# Fitting a nanobody to an AlpA family phage regulatory protein

The surface we are looking at is mostly helical, with short stretches of loop, and it mixes alanines and leucines with longer polar and charged side chains. It belongs to an AlpA family phage regulatory protein from Pseudomonadota, and our binder is a nanobody of 118 residues. Every complex you will meet is a model, and every binding outcome is a prediction drawn from such models, with nothing measured.

Here is the target: MVSPLLRRPKVQSASGLSRSTLYLRISQGLWTKPVSLGGRSVAWPESEIMALNAARIAGLPNDEVRLLVKQLEAARSQIAKGVSSNEKAKL

And here is the starting nanobody: QVQLVESGGGLVQPGGSLRLSCAASGFTFSNYAMNWYRQVPGQGLEWVTSILPSGYTIYADSVKGRFTVSRDNPKSTVSLQMNSLKPEDTGVYYCMAVGSGPNGEEHWGQGTQVTVSS

Backbone model:
Amino acid sequence: MVSPLLRRPKVQSASGLSRSTLYLRISQGLWTKPVSLGGRSVAWPESEIMALNAARIAGLPNDEVRLLVKQLEAARSQIAKGVSSNEKAKL
Amino acid sequence: QVQLVESGGGLVQPGGSLRLSCAASGFTFSNYAMNWYRQVPGQGLEWVTSILPSGYTIYADSVKGRFTVSRDNPKSTVSLQMNSLKPEDTGVYYCMAVGSGPNGEEHWGQGTQVTVSS
Repeated sequence: MVSPLLRRPKVQSASGLSRSTLYLRISQGLWTKPVSLGGRSVAWPESEIMALNAARIAGLPNDEVRLLVKQLEAARSQIAKGVSSNEKAKL
Repeated sequence: QVQLVESGGGLVQPGGSLRLSCAASGFTFSNYAMNWYRQVPGQGLEWVTSILPSGYTIYADSVKGRFTVSRDNPKSTVSLQMNSLKPEDTGVYYCMAVGSGPNGEEHWGQGTQVTVSS
């Protein structure tokens, strides 16, 4: 199941964040960086938005939110494990 | 030196249950957030659940209410109880650890196969 990619306006609507607050949170490590769609277009996986919303609703301290952000971004960096999202022999 | 070893995978019927374990060594386990990811056939790597050092848990919508993550800091283990399993849960399940701080390191296990089939 592939998570939908949401553009910034949908992320703002889903999170309740202003544009400036969203990018401030990104700079502080409190929100994941967008993925490129090519050119100047960016988006976020919906699953990440839901996880970050849940963490805020639960009142997690910023240090734990930063941990969550690192975990969510690590999933995107699958090449570092040597078992990329490309077709694998071991299924 | 750092090692994460998953276990408990196998073949199970739809509606069945499995419990996965991940044994950690070579780092201060209680300072790390622990995660489960899965590689579903024909799809990329999918985040399943996280459990933070405080014990706070977060689940993907597709597994909420069916899966329960827990950690045992003295034993340096994290577990994933998987109930009401579906064929869509089939995949290789990976344990992943990430530390806090600006240089947070990530460590991945080798994975354990879960197959849900009649």

Numbering runs sequentially along each chain, without an antibody scheme. In each round, a script makes one or more swaps in the best design so far, which we call the template. At the outset, the nanobody has no reliable placement on the target.

## 1. V98R

We begin in CDR3 with V98R, and predicted binding is essentially unchanged. The arginine lies against the target's K70, while the valine version has no dependable model to compare it with. Two long side chains can touch along their carbon stems, but their like charges may cancel the benefit. The starting design remains the template.

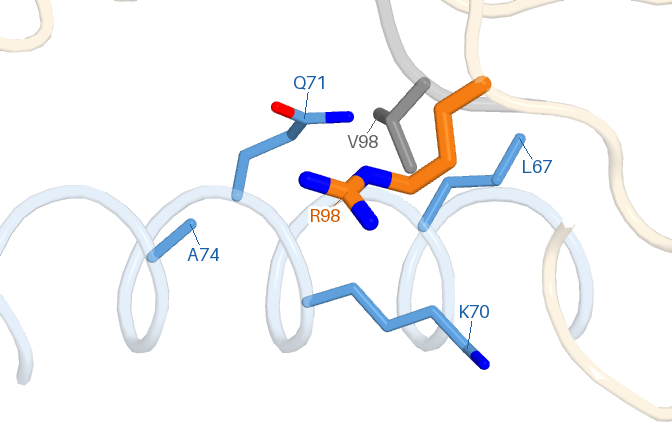
V98R beside target L67, K70, Q71 and A74, with the old side chain in gray, the new one in orange and target residues in blue. Only one of the repeated predictions is pictured each time, with dashes for its possible hydrogen bonds; the text goes by what most predictions agree on, which may be fewer bonds.

## 2. V98L

At the same position, V98L makes a far better predicted binder. The nanobody now settles into a defined position, with the leucine resting on both K70 and Q71 of the target. Why put a hydrophobic residue against polar ones? Lysine and glutamine are polar at their tips, but their stems are hydrocarbon. Leucine reaches farther than valine and lacks arginine's charge, which plausibly lets it cover those stems cheaply. V98L goes into the template.

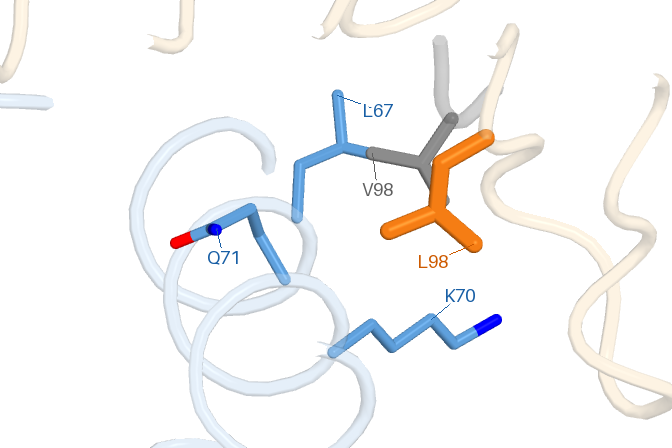
V98L with target L67, K70 and Q71.

## 3. Y56P

Now to CDR2, where Y56P makes predicted affinity decrease sharply. The tyrosine leans on target A58 and L60, whereas proline holds no lasting contact. The nanobody also moves, separating its Y37 from target Q78 and its L52 from target E64. Proline removes a broad ring and constrains the backbone, and either could be responsible. We keep the tyrosine.

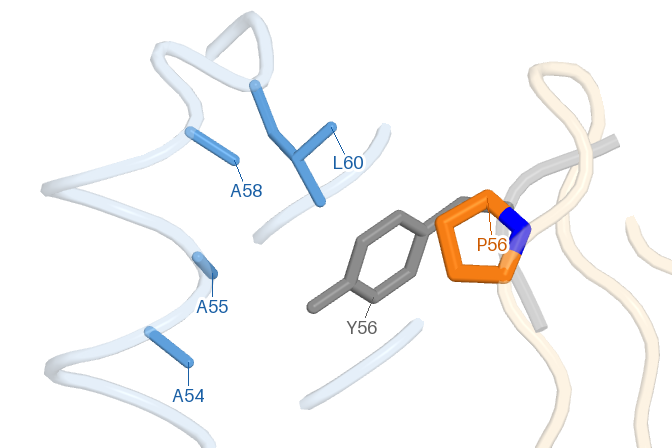
Y56P near target A54, A55, A58 and L60.

## 4. P53L/Y56R/M96I

The combination P53L/Y56R/M96I is strongly disfavored by the calculation. In the template, binder P53 sits against target E64 and L67, binder Y56 meets A58 and L60, and M96 in CDR3 has no consistent partner. After the swaps, no trustworthy complex emerges. Arginine seems an awkward match for a nonpolar patch, but we cannot divide the blame among these changes. None is kept.

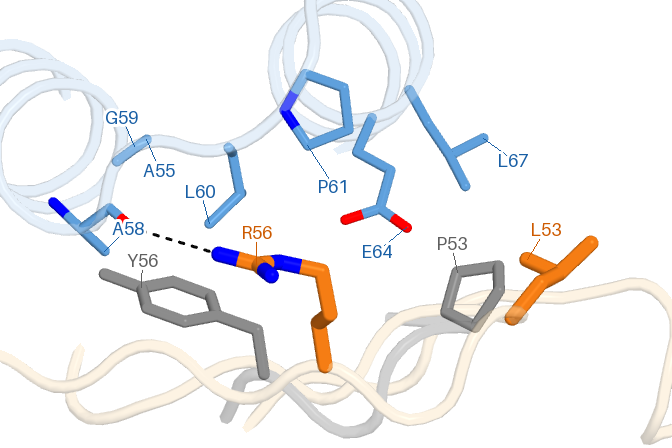
Y56R and P53L among target A55, A58, L60, E64 and L67.

## 5. L52D/L98Y/H107D

With L52D/L98Y/H107D, predicted binding is much weaker, and the model cannot place the nanobody with any certainty. Aspartate replaces a CDR2 leucine that touches the target's acidic E64, inviting repulsion. Tyrosine replaces the leucine lying on target K70 and Q71, and may be too bulky there. Binder H107, in CDR3, has no regular contact to lose. Both leucine swaps are suspects, and the template stands.

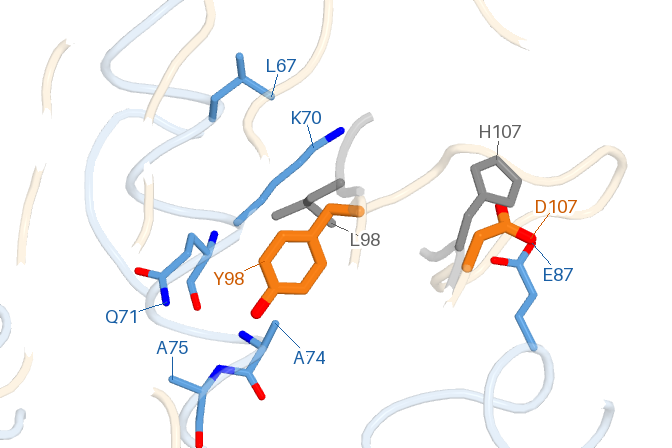
L98Y and H107D, laid onto the template's pose, with target L67, K70, Q71, A74 and E87.

## 6. P53R

Next is P53R alone, and predicted affinity is far lower. You might expect arginine to pair with target E64, but the complex becomes too uncertain to read. Proline presses a compact ring against target E64 and L67 while restricting the shape of CDR2. That fit, or that stiffness, is probably worth more than a possible salt bridge. Proline stays.

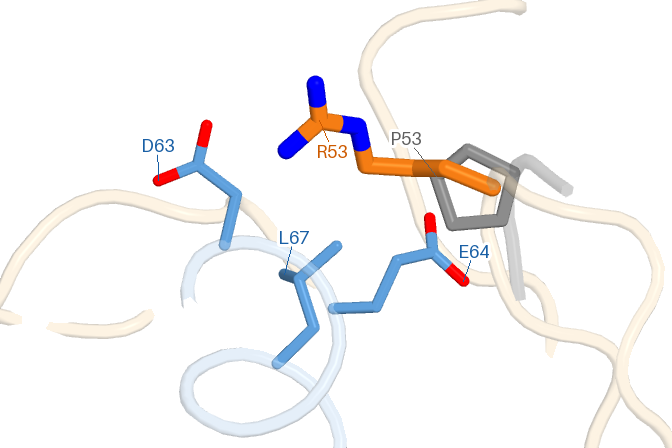
P53R, laid onto the template's pose, beside target D63, E64 and L67.

## 7. S50R

S50R, at the base of CDR2, gives a much poorer predicted binder. The serine nestles against target Q71 and hydrogen bonds to it; with arginine, there is no convincing binding position. A likely reading is that a long, charged side chain has too little room where the proteins come this close. We leave the template alone.

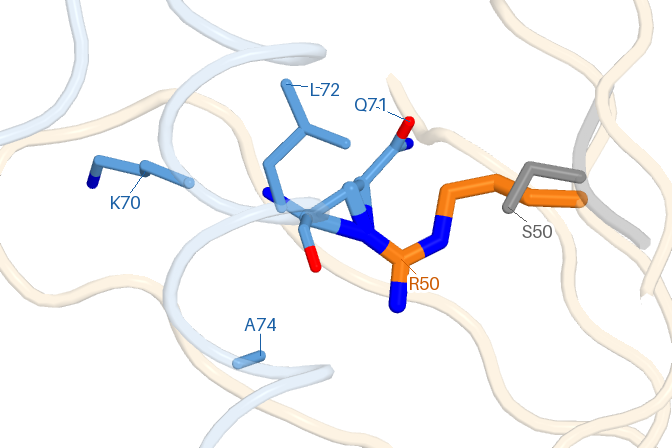
S50R with target K70, Q71, L72 and A74.

## 8. E106R

Reversing a charge in CDR3 with E106R, we find that predicted affinity decreases. The glutamate only grazes target A74 and Q78. Arginine reaches L91, the target's last residue, touching it and hydrogen bonding to its backbone. But the nanobody shifts, and its framework residues Y37 and L45 both leave target Q78. A bond to a potentially mobile chain end may be poor compensation, and the swap is dropped.

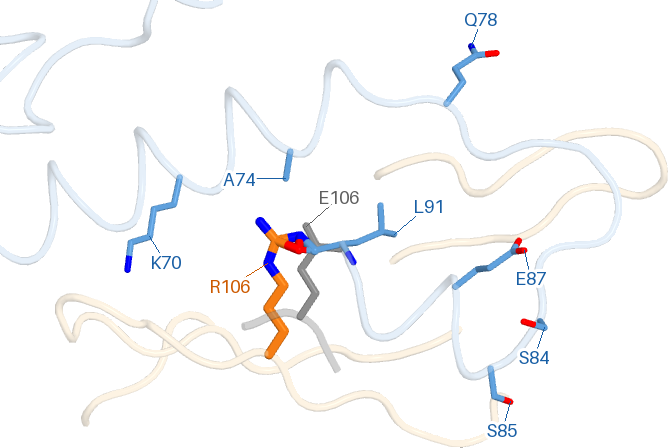
E106R with target A74, Q78, E87 and L91.

## 9. L52E

L52E makes predicted binding far weaker. Where leucine lies against target E64, glutamate leaves us without a credible complex. This time an acid at position 52 is the only change, so it is enough to do the damage. Repulsion from E64 and the loss of hydrophobic surface are both reasonable explanations. Leucine remains.

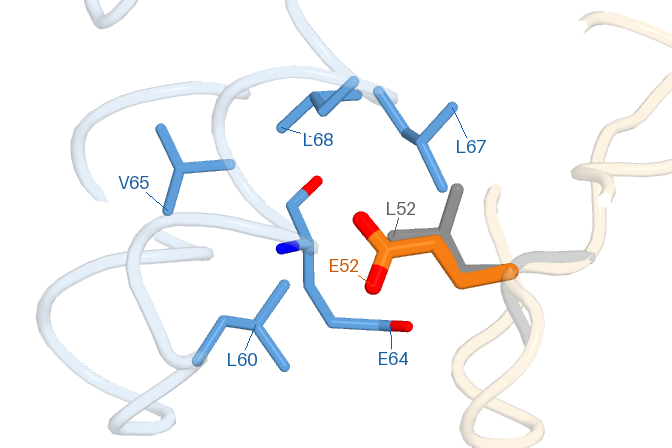
L52E, laid onto the template's pose, near target L60, E64, L67 and L68.

## 10. Y56F

Y56F removes just a hydroxyl group, and predicted affinity increases. The ring keeps target A58 and L60 and now reaches A54 and A55 as well. Alanines leave a shallow nonpolar surface, and a ring with no polar tip can presumably settle onto it more fully.

The whole nanobody adjusts. Its N35, in CDR1, meets target Q71, its Y37 hydrogen bonds to that same glutamine, and its L45 forms a backbone-to-backbone hydrogen bond with target I79. In exchange, binder Y37 and L45 release Q78, and binder W47 leaves Q71. Y56F joins V98L in the template.

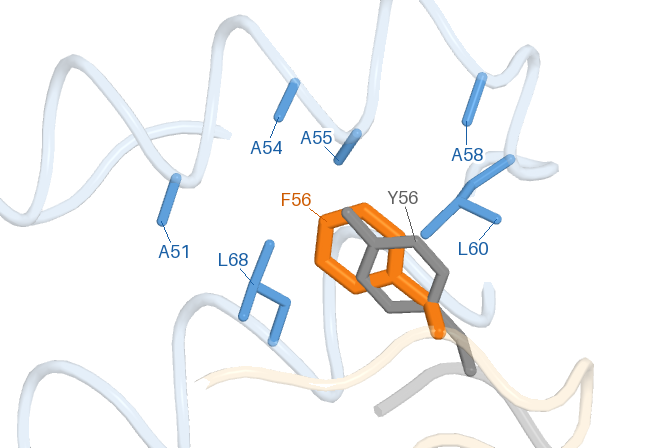
Y56F against target A54, A55, A58, L60 and L68.

## 11. F56L

Staying at this position, F56L is heavily disfavored by the calculation. Leucine holds on to target L60 but loses A54, A55 and A58. The backbone of binder S100 gains a hydrogen bond to target K70, while the bond between binder L45 and target I79 disappears. So being hydrophobic is not enough: the patch appears to need the reach and flat face of a ring. We keep phenylalanine.

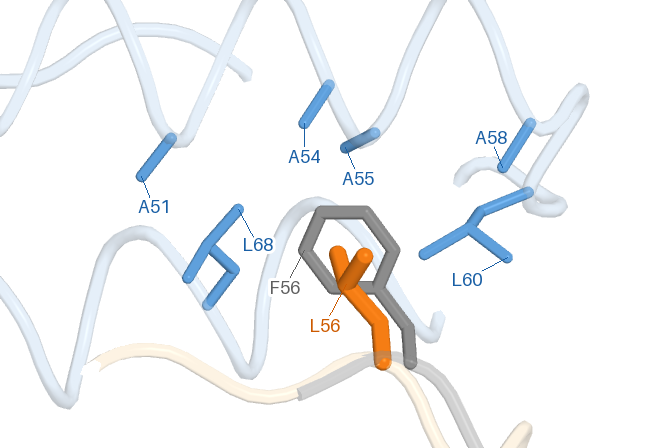
F56L facing target A54, A55, A58 and L60.

## 12. S54G/F56W/G104W

For S54G/F56W/G104W, predicted affinity is much lower. In CDR2, glycine preserves the backbone hydrogen bond to target E64 but cannot supply serine's side-chain bond. W56 covers target A54, A55 and L60, trading A58 for L68. In CDR3, W104 spreads over target R66, L67 and K70, where glycine only skims K70.

The nanobody repositions, gaining a hydrogen bond from its S50 to target Q71. It loses those from its L45 to I79 and its G101 to K70, and its L52 leaves target L68. The added bulk may displace a better fit, though no single swap is isolated. All are discarded.

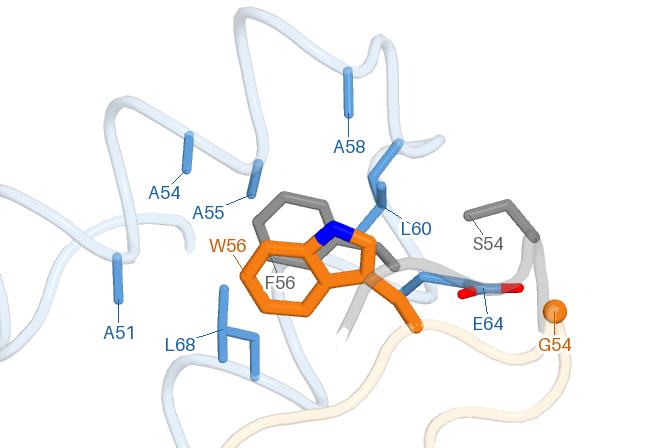
F56W and S54G with target A54, A55, A58, L60, E64 and L68.

## 13. T57S/S100P/G101S

T57S/S100P/G101S yields a better predicted binder. Position 57, in CDR2, has no persistent contact either way. In CDR3, S100 rests on target L67, whereas proline only brushes L67 and K70. Position 101 keeps its backbone hydrogen bond to target K70. Elsewhere, binder L45 loses its bond to target I79, and binder I58 leaves target L68.

The contacts do not explain the gain. Adding proline and removing glycine could stiffen CDR3 in a useful shape, but that is conjecture. All three swaps enter the template together.

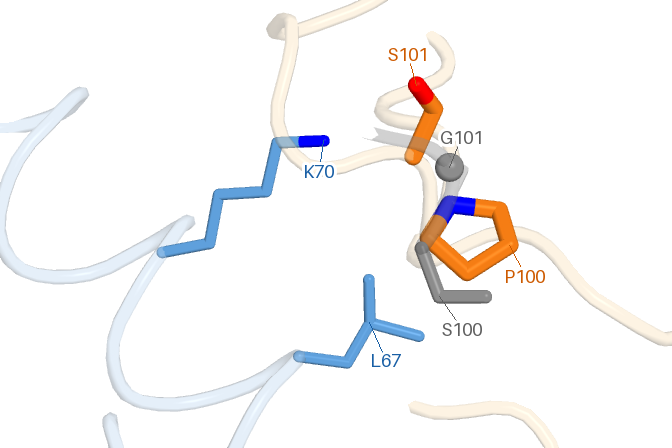
S100P and G101S beside target L67 and K70.

## 14. S50G/P53Q/G99W

Under S50G/P53Q/G99W, predicted binding is considerably weaker. Position 50 hardly reaches target Q71, before or after. Q53 retains target E64 but gives up L67. In CDR3, W99 just skims target L67, and glycine's backbone hydrogen bond to K70 is gone.

As the nanobody shifts, its I58 picks up target L68, Q71 and L72. Meanwhile, binder Y37 and L98 part from Q71, and binder F56 from A58. The losses appear to outweigh the gains, though we cannot assign them to one swap. The template is unchanged.

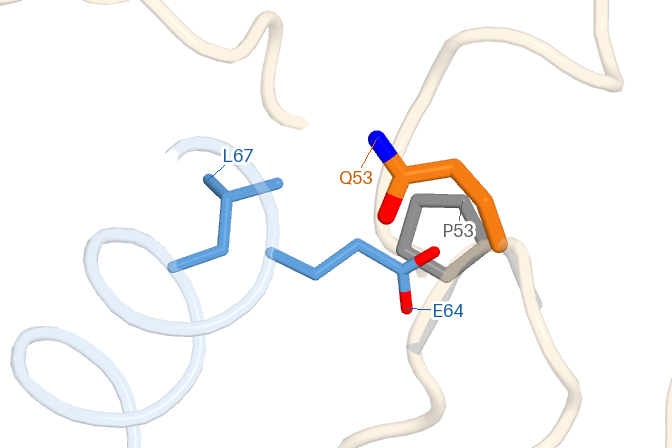
P53Q next to target E64 and L67.

## 15. L52I

L52I only moves a branch in the side chain, yet predicted affinity decreases steeply. In this template, the leucine spans target E64, L67 and L68, while isoleucine reaches only E64. Binder I58 gains target L68 and L72, but binder P53 leaves E64, binder N35 leaves Q71, and binder Y37 loses its hydrogen bond to Q71. Shape seems to matter here as well as hydrophobicity, since branching next to the backbone changes where the carbons can go. We retain leucine.

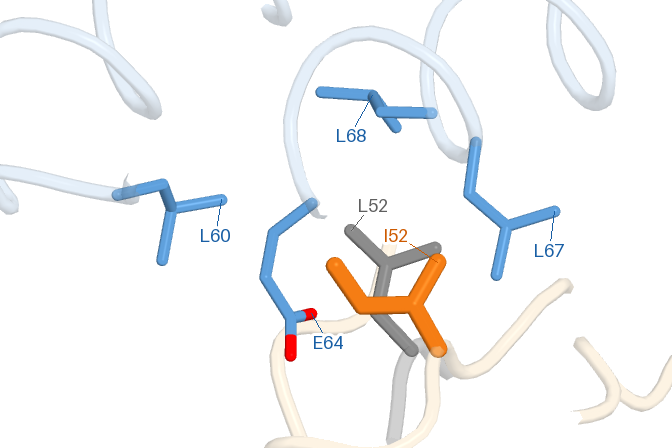
L52I with target L60, E64, L67 and L68.

## 16. S54R/L98Q/E105Q

S54R/L98Q/E105Q is disfavored by the calculation. R54 touches target P61 and E64 and keeps the backbone hydrogen bond to E64, but serine's side-chain bond is lost. Q98 contacts target K70 without Q71, and Q105, also in CDR3, gives up a faint contact with K70.

Binder A33 and S50 move against target Q71, and binder I58 against L68, while binder N35 and Y37 let go of Q71. Weaker anchoring at E64 and Q71 is a plausible cause, with the individual swaps unresolved. We carry none forward.

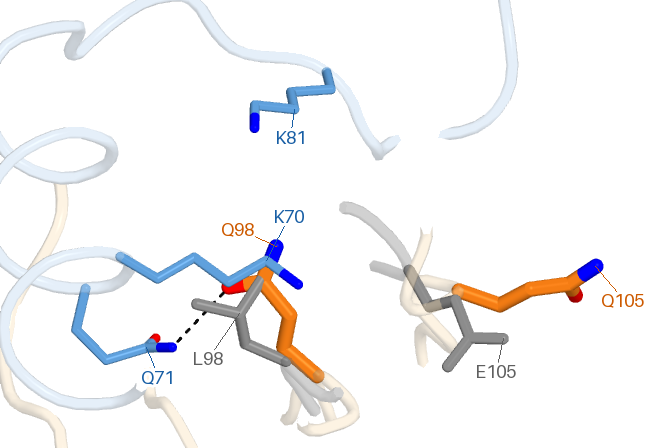
L98Q and E105Q with target K70, Q71 and K81.

## 17. S101W

With S101W in CDR3, predicted affinity is far lower. Serine hydrogen bonds to target K70 through its backbone. Tryptophan lies against target R66 and K70 instead, and the backbone bond from binder G99 to K70 also vanishes. The large ring probably disturbs the loop's close approach to the lysine. Serine stays.

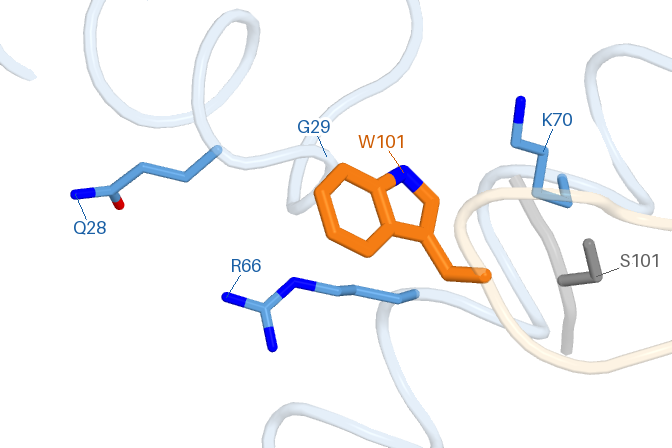
S101W near target Q28, G29, R66 and K70.

## What this target wants

The best design comes from round 13 and carries Y56F/T57S/V98L/S100P/G101S. It is a far better predicted binder than the start, with a well-defined modeled interface.

Its sequence is: QVQLVESGGGLVQPGGSLRLSCAASGFTFSNYAMNWYRQVPGQGLEWVTSILPSGFSIYADSVKGRFTVSRDNPKSTVSLQMNSLKPEDTGVYYCMALGPSPNGEEHWGQGTQVTVSS

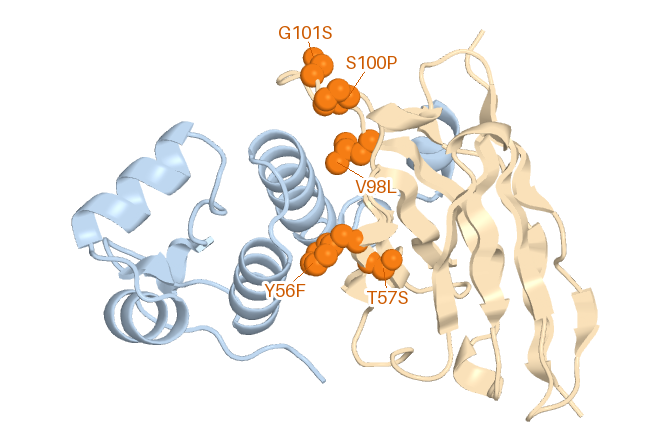
The whole final complex, with the target in pale blue, the binder in pale orange and side chains that differ from the start as orange spheres.

On the target's nonpolar patch of A54, A55, A58 and L60, the predictions favor phenylalanine at binder position 56, ahead of tyrosine and well ahead of leucine. Around target E64, L67 and L68, they favor leucine at binder position 52 and proline at 53, with S54 hydrogen bonding to E64.

At target K70 and Q71, they favor leucine at binder position 98. Small residues at 99 and 101 offer their backbones to K70, and binder N35 and Y37 hydrogen bond to Q71. Binder A33, W47 and L45 complete the modeled interface on target L67, A75 and I79 respectively, although no round varies them or N35 and Y37.

The calculations argue against glutamate or isoleucine at binder position 52, proline at 56, arginine at 50, 53 or 106, and tryptophan at 101. Across this surface, they favor closely fitted nonpolar side chains and well-placed hydrogen bonds over added charge or bulk.